Designing an antibody Fv against the N-terminal domain of a TrmB-type transcription regulator

The target is the N-terminal domain of a transcription regulator of the TrmB family. The chosen site poses two chemical problems side by side: a greasy, partly aromatic helical surface that wants to be covered, and a cluster of lysines and arginines that wants negative charge. An antibody Fv has to satisfy both at once. Every structure and every outcome here comes from a structure prediction model; no assay has tested any of it.

Target sequence: MKDYCAVWTRTLKTLYNLTDNDAKVFNTLCNECEATVESIAELLHKDRSVVQKSIKKLMDHGLVVRDSIVCEKGRYYVYRLPSQTKLRKQVLSRLRTFNQEVKNVLDILNRNT

Starting Fv, VH then VL: VH: QVQLQESGAEVMKPGASVKISCKATGYTFKFYDIEWMKQRPGGGLEYIGEIDPRDGDTYYNEKFKGKATFTADTSSNTAYMQLSSLTSEDSAVYYCARDDGSLGYWGQGTTLTVSS VL: DIELTQSPATLSVTPGDSVSLSCRASQSVLFFLHWYQQKSHEPPRLLIKYISIRESGIPSRFSGSGSGTDFTLSINSVETEDFGMYFCGQLLDDPLTFGGGTKLEIK

Predicted starting complex, target first:
Amino acid sequence: MKDYCAVWTRTLKTLYNLTDNDAKVFNTLCNECEATVESIAELLHKDRSVVQKSIKKLMDHGLVVRDSIVCEKGRYYVYRLPSQTKLRKQVLSRLRTFNQEVKNVLDILNRNT
Amino acid sequence: QVQLQESGAEVMKPGASVKISCKATGYTFKFYDIEWMKQRPGGGLEYIGEIDPRDGDTYYNEKFKGKATFTADTSSNTAYMQLSSLTSEDSAVYYCARDDGSLGYWGQGTTLTVSS
Amino acid sequence: DIELTQSPATLSVTPGDSVSLSCRASQSVLFFLHWYQQKSHEPPRLLIKYISIRESGIPSRFSGSGSGTDFTLSINSVETEDFGMYFCGQLLDDPLTFGGGTKLEIK
Repeated sequence: MKDYCAVWTRTLKTLYNLTDNDAKVFNTLCNECEATVESIAELLHKDRSVVQKSIKKLMDHGLVVRDSIVCEKGRYYVYRLPSQTKLRKQVLSRLRTFNQEVKNVLDILNRNT
Repeated sequence: QVQLQESGAEVMKPGASVKISCKATGYTFKFYDIEWMKQRPGGGLEYIGEIDPRDGDTYYNEKFKGKATFTADTSSNTAYMQLSSLTSEDSAVYYCARDDGSLGYWGQGTTLTVSS
Repeated sequence: DIELTQSPATLSVTPGDSVSLSCRASQSVLFFLHWYQQKSHEPPRLLIKYISIRESGIPSRFSGSGSGTDFTLSINSVETEDFGMYFCGQLLDDPLTFGGGTKLEIK
């Protein structure tokens, strides 16, 4: 078990307004290095569709990436986190966006004194 | 279990180039970036840069651009750093480390001595 | 570049003393602050990661605290094997940076 995964999961849950399911999927990938939807669903005791919804949301935020594996009977997907460097850069980018959003709100409030 | 084994100490002349290797064992090499650090005698640690073995993506500290070049060979689980145009200022111990978010695993260090 | 300033530069103590080492960042490093020990002719050894999480195998006499820009490494009841150099490092933003170190030496 990677104990830093809990710190990452708590921080990202707050920063990206993730659900408990989203956070559990992220934490699973942090600990497993890479996984399929099926293995995540088995580990979490959840339906595949619930896991896939969370994966899509995490991918939309850039917190999860997908590798395509081609085999004789088609293709399947393996999910993982970005590298620590790329994950840190995503967090910095999100913080900068959030700070700008807060600044914009404060500017509006100051105009409406 | 996780181990980073660096190449041996080097004695070089000014103007030469040297290539330091960092062989990884005990984990899946492509999952973690390799960071490179410099430490002069009695000095602190300086970050040189990093390489992502999965896609070859690199970052170089501006201070070391043109000095250091990183490569990685996933077939041999080895990262390399080349230092060019050596001067006495390049004399130091060089470390590789695995970027697991905290740099938990370091090579033993490669001592480079540049003298005429 | 995010500058890390460590103080004091040297701490002279007797085994059994408790000590605190300071690390201050020029800007927030969030929770990406780590502590390393280095003995002569050895690579750095990770002690504490993410401000306060002890690395596996690190004795419980080591603890970390702080937030944002101000961080502390505490050693309760220093043992003879604890003497050496201690560095903080930030792994939030490139270039990654380290403090200048605190030397813990026998009095």

Numbering runs sequentially along each chain. In the starting design, VH faces the charged side. Its Asp33, Glu50 and Asp99 hydrogen-bond to target Thr85, Asp99 also forms a salt bridge with target Arg88, and Asp52 and Asp55 pair with target Lys86. VL covers the greasy side, with Phe31, Phe32 and Tyr50 lying against target Tyr4, Val7, Trp8 and Thr11, and with Leu30 and Leu92 on target Leu95 and Leu92. This is the first working design.

1. The first round makes the VH substitution R54T, in CDR-H2. It is predicted to be harmful, and the working design stays as it is. Arg54 forms a salt bridge with target Asp67 and lies along target Arg80, despite their matching charges. Thr54 keeps no steady contact with the target. VH Phe31 now reaches Arg80 and VH Glu35 pairs with target Arg88, but VH Tyr32 loses its hydrogen bond to target Lys2. The likely reason is that a short, neutral side chain cannot replace Arg54's reach and charge.

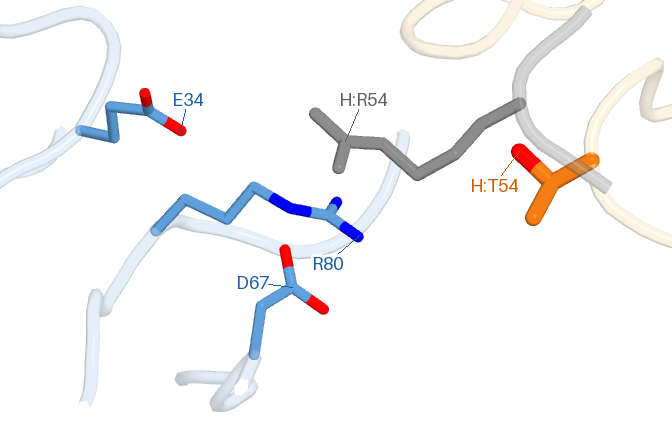
Close-up of VH R54T, with the old side chain in gray, the new one in orange and target Glu34, Asp67 and Arg80 in blue. In every panel, a dashed line is a polar contact in that particular model; the text follows the consensus of the predictions, so the two can differ.

2. The next substitution is VH D99R, in CDR-H3. The modelled interaction gets much weaker, so Asp99 is kept. Asp99 hydrogen-bonds to target Thr85 and forms a salt bridge with target Arg88. With Arg99, the model no longer settles on a reliable placement of the Fv, so there are no new contacts to read. Reversing the charge probably turns attraction to Arg88 into repulsion.

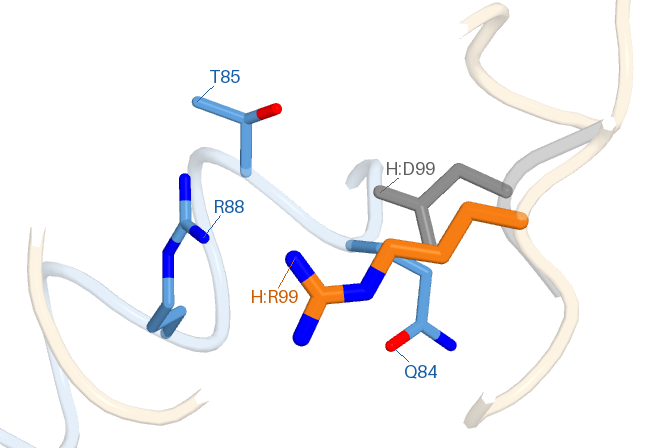
Close-up of VH D99R, with target Gln84, Thr85 and Arg88.

3. This round tests VH G101N, also in CDR-H3. Predicted affinity falls sharply, and Gly101 remains in the working design. The glycine only grazes target Gln84 and Arg88, yet with Asn101 the model cannot place the Fv with confidence. Glycine has no side chain, so the added bulk may be what this position cannot accommodate.

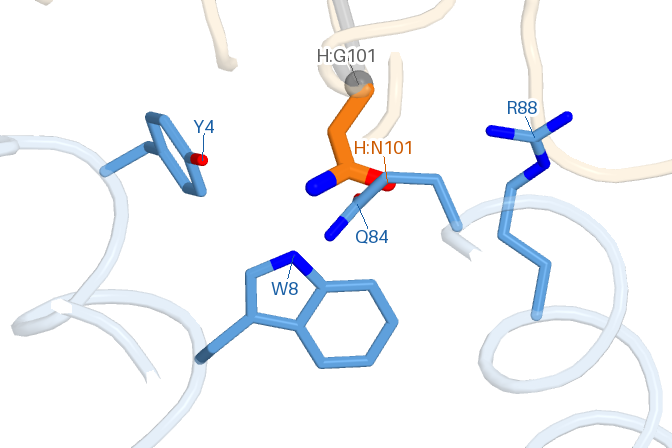
VH G101N laid onto the earlier design's pose, with target Tyr4, Trp8, Gln84 and Arg88.

4. Attention moves to VL CDR-L1 with F31S. The model sees essentially no change, and the substitution is not carried forward. Phe31 covers target Val7 and Thr11, while Ser31 has only marginal contact with Val7. VL Tyr50 shifts its contacts as well, gaining Val7 and losing its hydrogen bond to target Trp8. Tyr50's new greasy contact may make up for part of what the smaller, polar serine gives away.

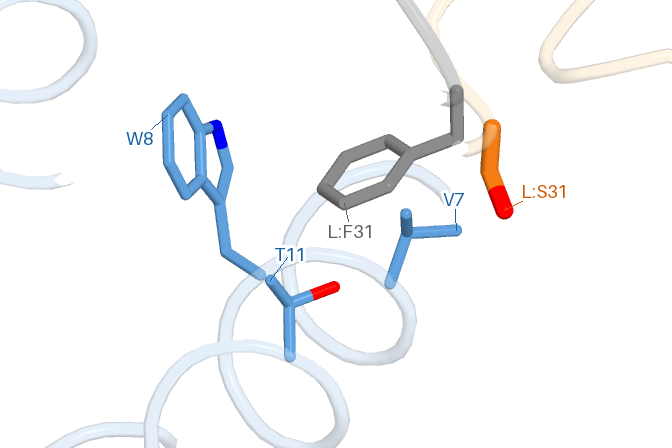
Close-up of VL F31S, with target Val7, Trp8 and Thr11.

5. The VH substitution F31N, in CDR-H1, comes next. The design is now more likely to bind, by the model, and F31N enters the working design. Phe31 rests against target Cys33 and Glu34; Asn31 keeps only a slight touch on Cys33. The gain therefore comes with less contact, not more. One plausible reading is that a polar side chain suits a spot beside charged Glu34 better than an aromatic ring does.

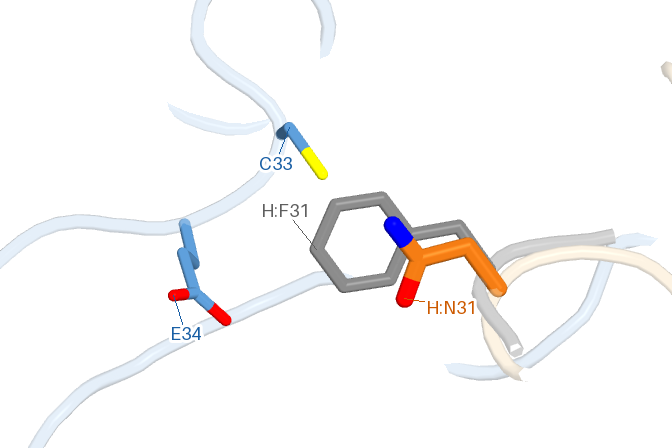
Close-up of VH F31N, with target Cys33 and Glu34.

6. With Asn31 now in VH, this round returns to VL Phe31 and makes F31T. It is predicted to be very harmful, and the working design keeps the phenylalanine. Phe31 lies against target Val7, Trp8 and Thr11, whereas the threonine variant gets no dependable placement. Losing the large ring could contribute, but serine is smaller still and was harmless in round 4, before F31N was in place. The contacts do not explain the difference.

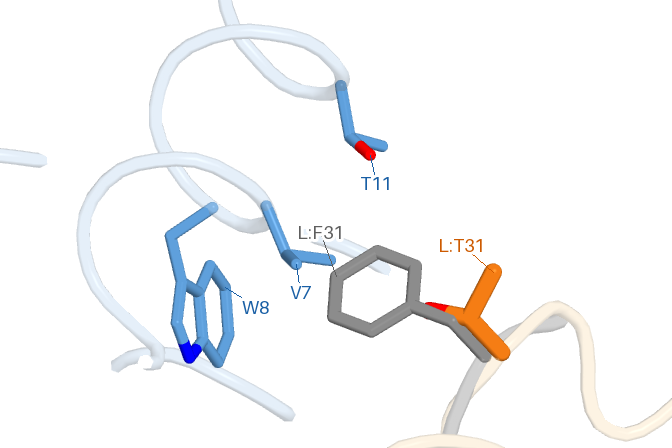
VL F31T laid onto the earlier design's pose, with target Val7, Trp8 and Thr11.

7. The substitution here is VL K49L, at a framework position next to CDR-L2. It is predicted to be harmless, neither raising nor lowering affinity noticeably, and Lys49 stays. Lys49 forms a salt bridge with target Asp3. Leu49 gives that up and lies against target Tyr4 instead, where VL Ile53 joins it. Greasy contact with the tyrosine ring seems to offset the lost charge pair.

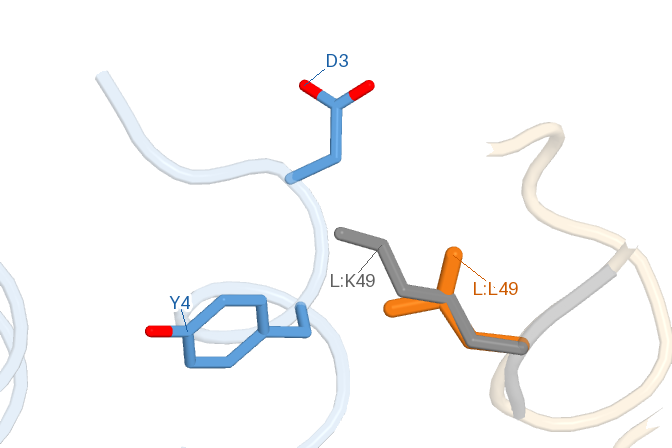
Close-up of VL K49L, with target Asp3 and Tyr4.

8. VL position 31 is tried again, this time with F31M. Predicted affinity holds level, and the working design is unchanged. Met31 touches the same three target residues as Phe31: Val7, Trp8 and Thr11. Both side chains are large and greasy, which probably lets one stand in for the other.

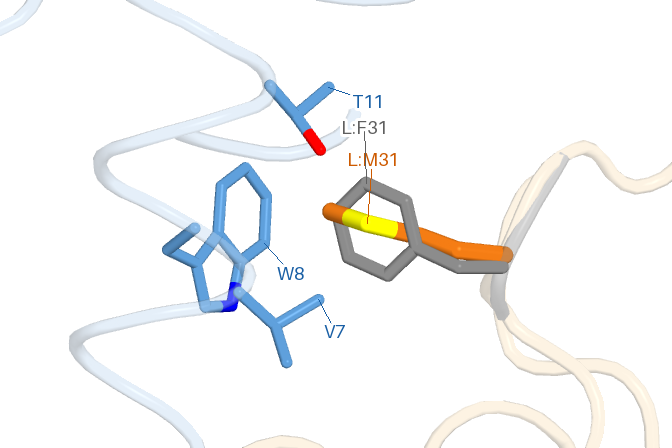
Close-up of VL F31M, with target Val7, Trp8 and Thr11.

9. VH Gly101 is now replaced by a smaller residue than before, in G101S. The design becomes far less likely to bind, by the model, and the glycine is retained. As with asparagine, the light contact with target Gln84 and Arg88 gives way to an Fv the model cannot position confidently. Since even serine fails in the prediction, the loop here may need glycine's lack of a side chain.

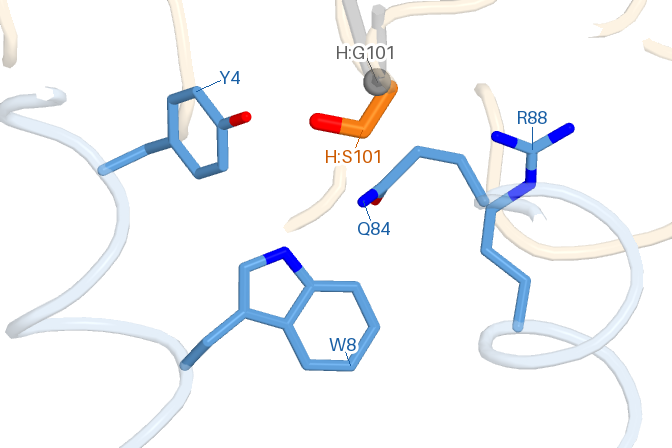
Close-up of VH G101S, with target Tyr4, Trp8, Gln84 and Arg88.

10. This round makes VL Y50L, in CDR-L2. Predicted affinity decreases, and Tyr50 is kept. Tyr50 lies on target Tyr4 and hydrogen-bonds to target Trp8. Leu50 still covers Tyr4 and adds Val7, but it cannot form the hydrogen bond, and VL Lys49 loses its salt bridge with target Asp3. Losing tyrosine's mix of ring and polar group is the likely cause, though rounds 4 and 7 each lost one of these polar contacts without a penalty.

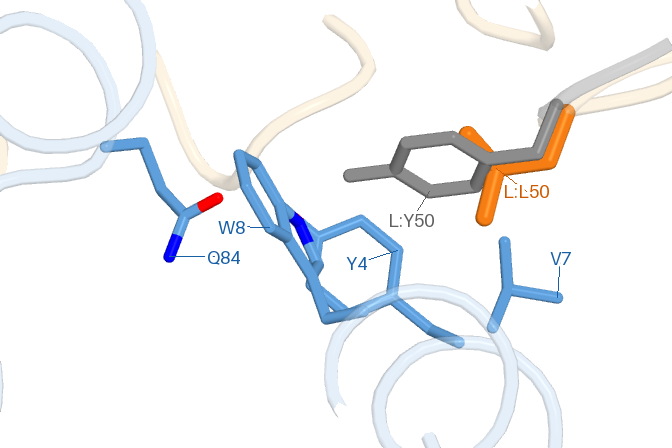
Close-up of VL Y50L, with target Tyr4, Val7, Trp8 and Gln84.

11. The substitution is VH L103F, near the end of CDR-H3. The modelled interaction is about as strong as before, and Leu103 stays. Neither side chain makes a steady contact with the target. That fits the flat result: one greasy residue replaces another away from the interface.

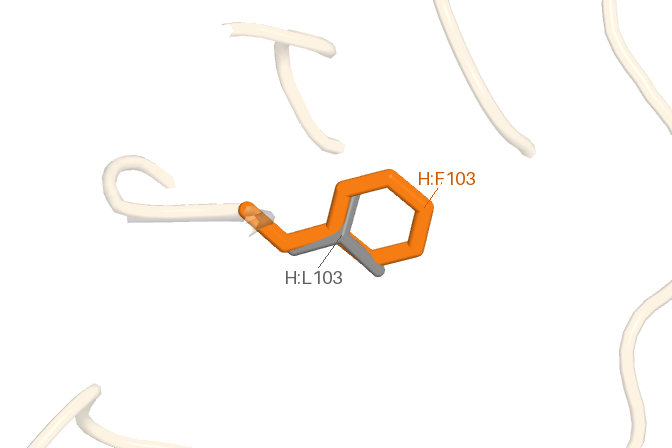
Close-up of VH L103F, where no target residue is close enough to be drawn.

12. Still in CDR-H3, this round makes VH D100Y. It is predicted to be strongly harmful, and Asp100 remains. The aspartate makes only slight contact with target Tyr4 and Gln84. Tyr100 appears to do more, lying against Tyr4 and hydrogen-bonding to the backbone of target Cys30, while VH Glu50 gains a salt bridge with target Arg88. In exchange, VH Asp99 loses its hydrogen bond to target Thr85 and VL Lys49 its salt bridge with target Asp3. The bulky ring may disturb neighbors that matter more than its own new contacts.

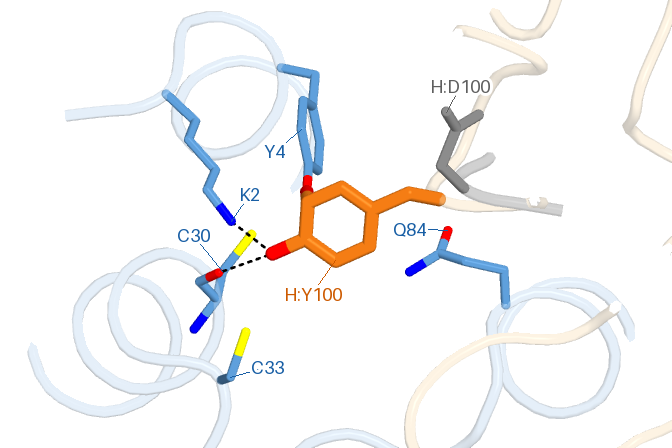
Close-up of VH D100Y, with target Lys2, Tyr4, Cys30, Cys33 and Gln84.

13. The next substitution is VH E50R, in CDR-H2. Predicted affinity rises by a large margin, and E50R joins F31N in the working design. Glu50 hydrogen-bonds to target Thr85 and lies against it. Arg50 keeps the packing but loses the hydrogen bond, and it sits near target Lys89, which has the same charge. Around it, VH Asp33 and Asp99 now rest on Thr85, Asp99 giving up its hydrogen bond there, and VL Tyr50 gains one to target Gln84. These contacts do not account for so large a gain. Arg50 may help by offsetting the negative charge of the binder's own nearby aspartates.

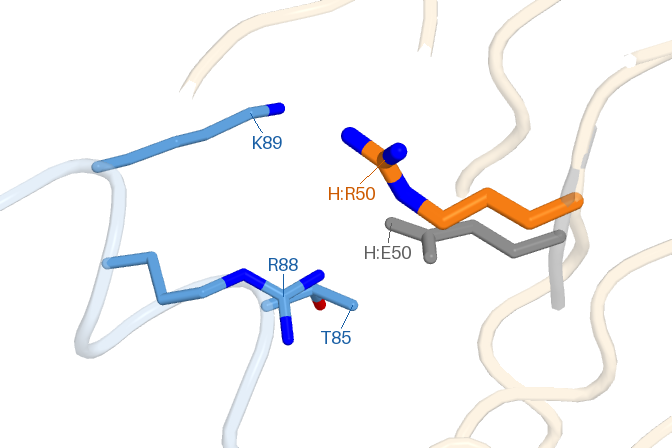
Close-up of VH E50R, with target Thr85, Arg88 and Lys89.

14. VH Asp99 is replaced again, now by an aromatic residue, in D99F. The modelled interaction becomes much weaker, and the aspartate is kept. Asp99 lies against target Thr85 and forms a salt bridge with target Arg88. Phe99 touches Gln84, Thr85 and Arg88, but has no charge to offer. VH Glu35 also loses its salt bridge with Arg88, and VH Arg50 comes close to that like-charged residue. VL Asp94 does pick up a salt bridge with Arg88, evidently without making up the loss. Arg88 probably needs the negative charge at position 99 more than it needs a surface to lie against.

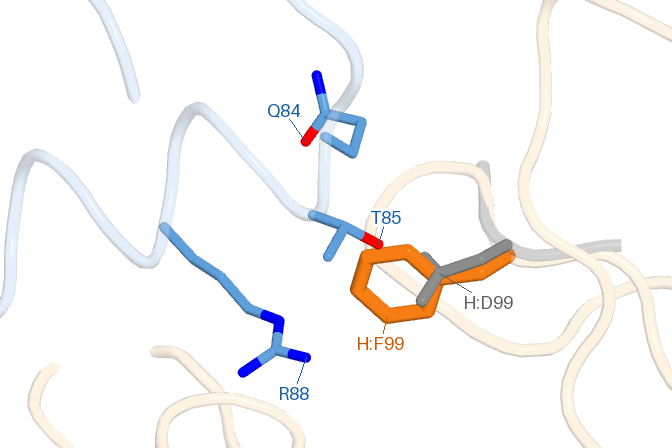
Close-up of VH D99F, with target Gln84, Thr85 and Arg88.

15. This round makes VH D33T, in CDR-H1. The design is less likely to bind, by the model, and Asp33 stays. Asp33 both hydrogen-bonds to target Thr85 and lies against it; Thr33 keeps only the hydrogen bond. VH Asp99 swaps its packing on Thr85 for a hydrogen bond, and VL Phe32 reaches target Val91. The surviving hydrogen bond is evidently not enough, perhaps because a negative charge is useful near this basic surface.

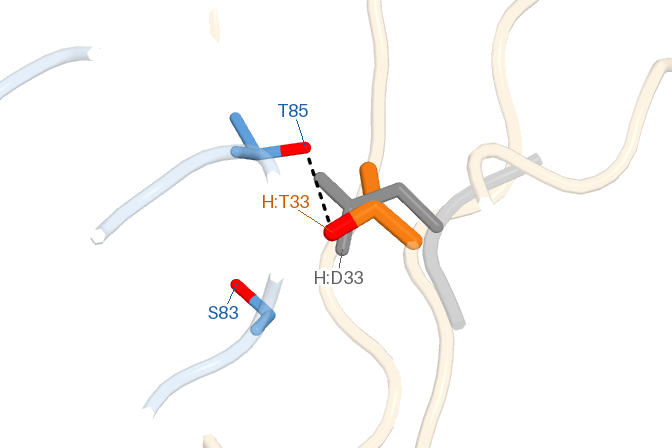
Close-up of VH D33T, with target Ser83 and Thr85.

The best design overall is the starting Fv with VH F31N/E50R, and the model ranks it far above the start.

Final Fv, VH then VL: VH: QVQLQESGAEVMKPGASVKISCKATGYTFKNYDIEWMKQRPGGGLEYIGRIDPRDGDTYYNEKFKGKATFTADTSSNTAYMQLSSLTSEDSAVYYCARDDGSLGYWGQGTTLTVSS VL: DIELTQSPATLSVTPGDSVSLSCRASQSVLFFLHWYQQKSHEPPRLLIKYISIRESGIPSRFSGSGSGTDFTLSINSVETEDFGMYFCGQLLDDPLTFGGGTKLEIK

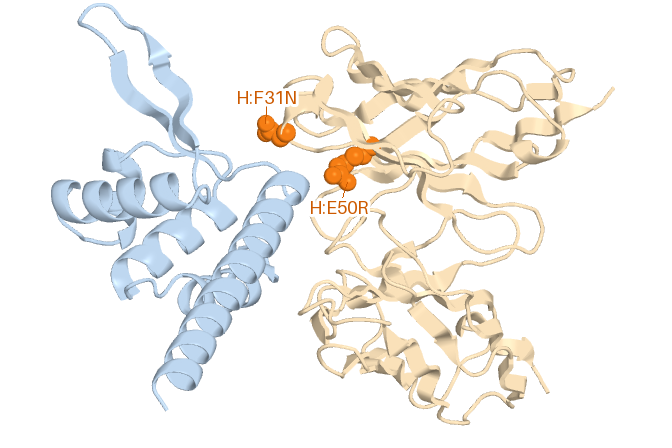
The whole final complex, with the target in pale blue, the binder in pale orange and the side chains that differ from the start as orange spheres.

What this target wants, as far as the predictions go, is negative charge from VH and greasy, partly aromatic cover from VL. VH position 99 calls for an acid facing target Arg88, since both arginine and phenylalanine are strongly disfavored there. Asp33 is favored over threonine beside target Thr85. Asp52 and Asp55 pair with target Lys86, but were never varied. Negative charge is not welcome everywhere, however: at VH position 50, arginine is strongly favored over glutamate, for reasons the contacts leave open. Arg54 is favored over threonine, and Asn31 over phenylalanine.

In CDR-H3, the predictions favor leaving Gly101 bare and Asp100 free of a bulky ring. On VL, Tyr50 is favored over leucine against target Tyr4 and Trp8. Position 31 accepts phenylalanine or methionine over target Val7, Trp8 and Thr11; threonine is best avoided, and serine was tolerated only in the starting background. VL position 49 accepts either lysine or leucine, and VH position 103 either leucine or phenylalanine, so neither looks like a place where much is won or lost.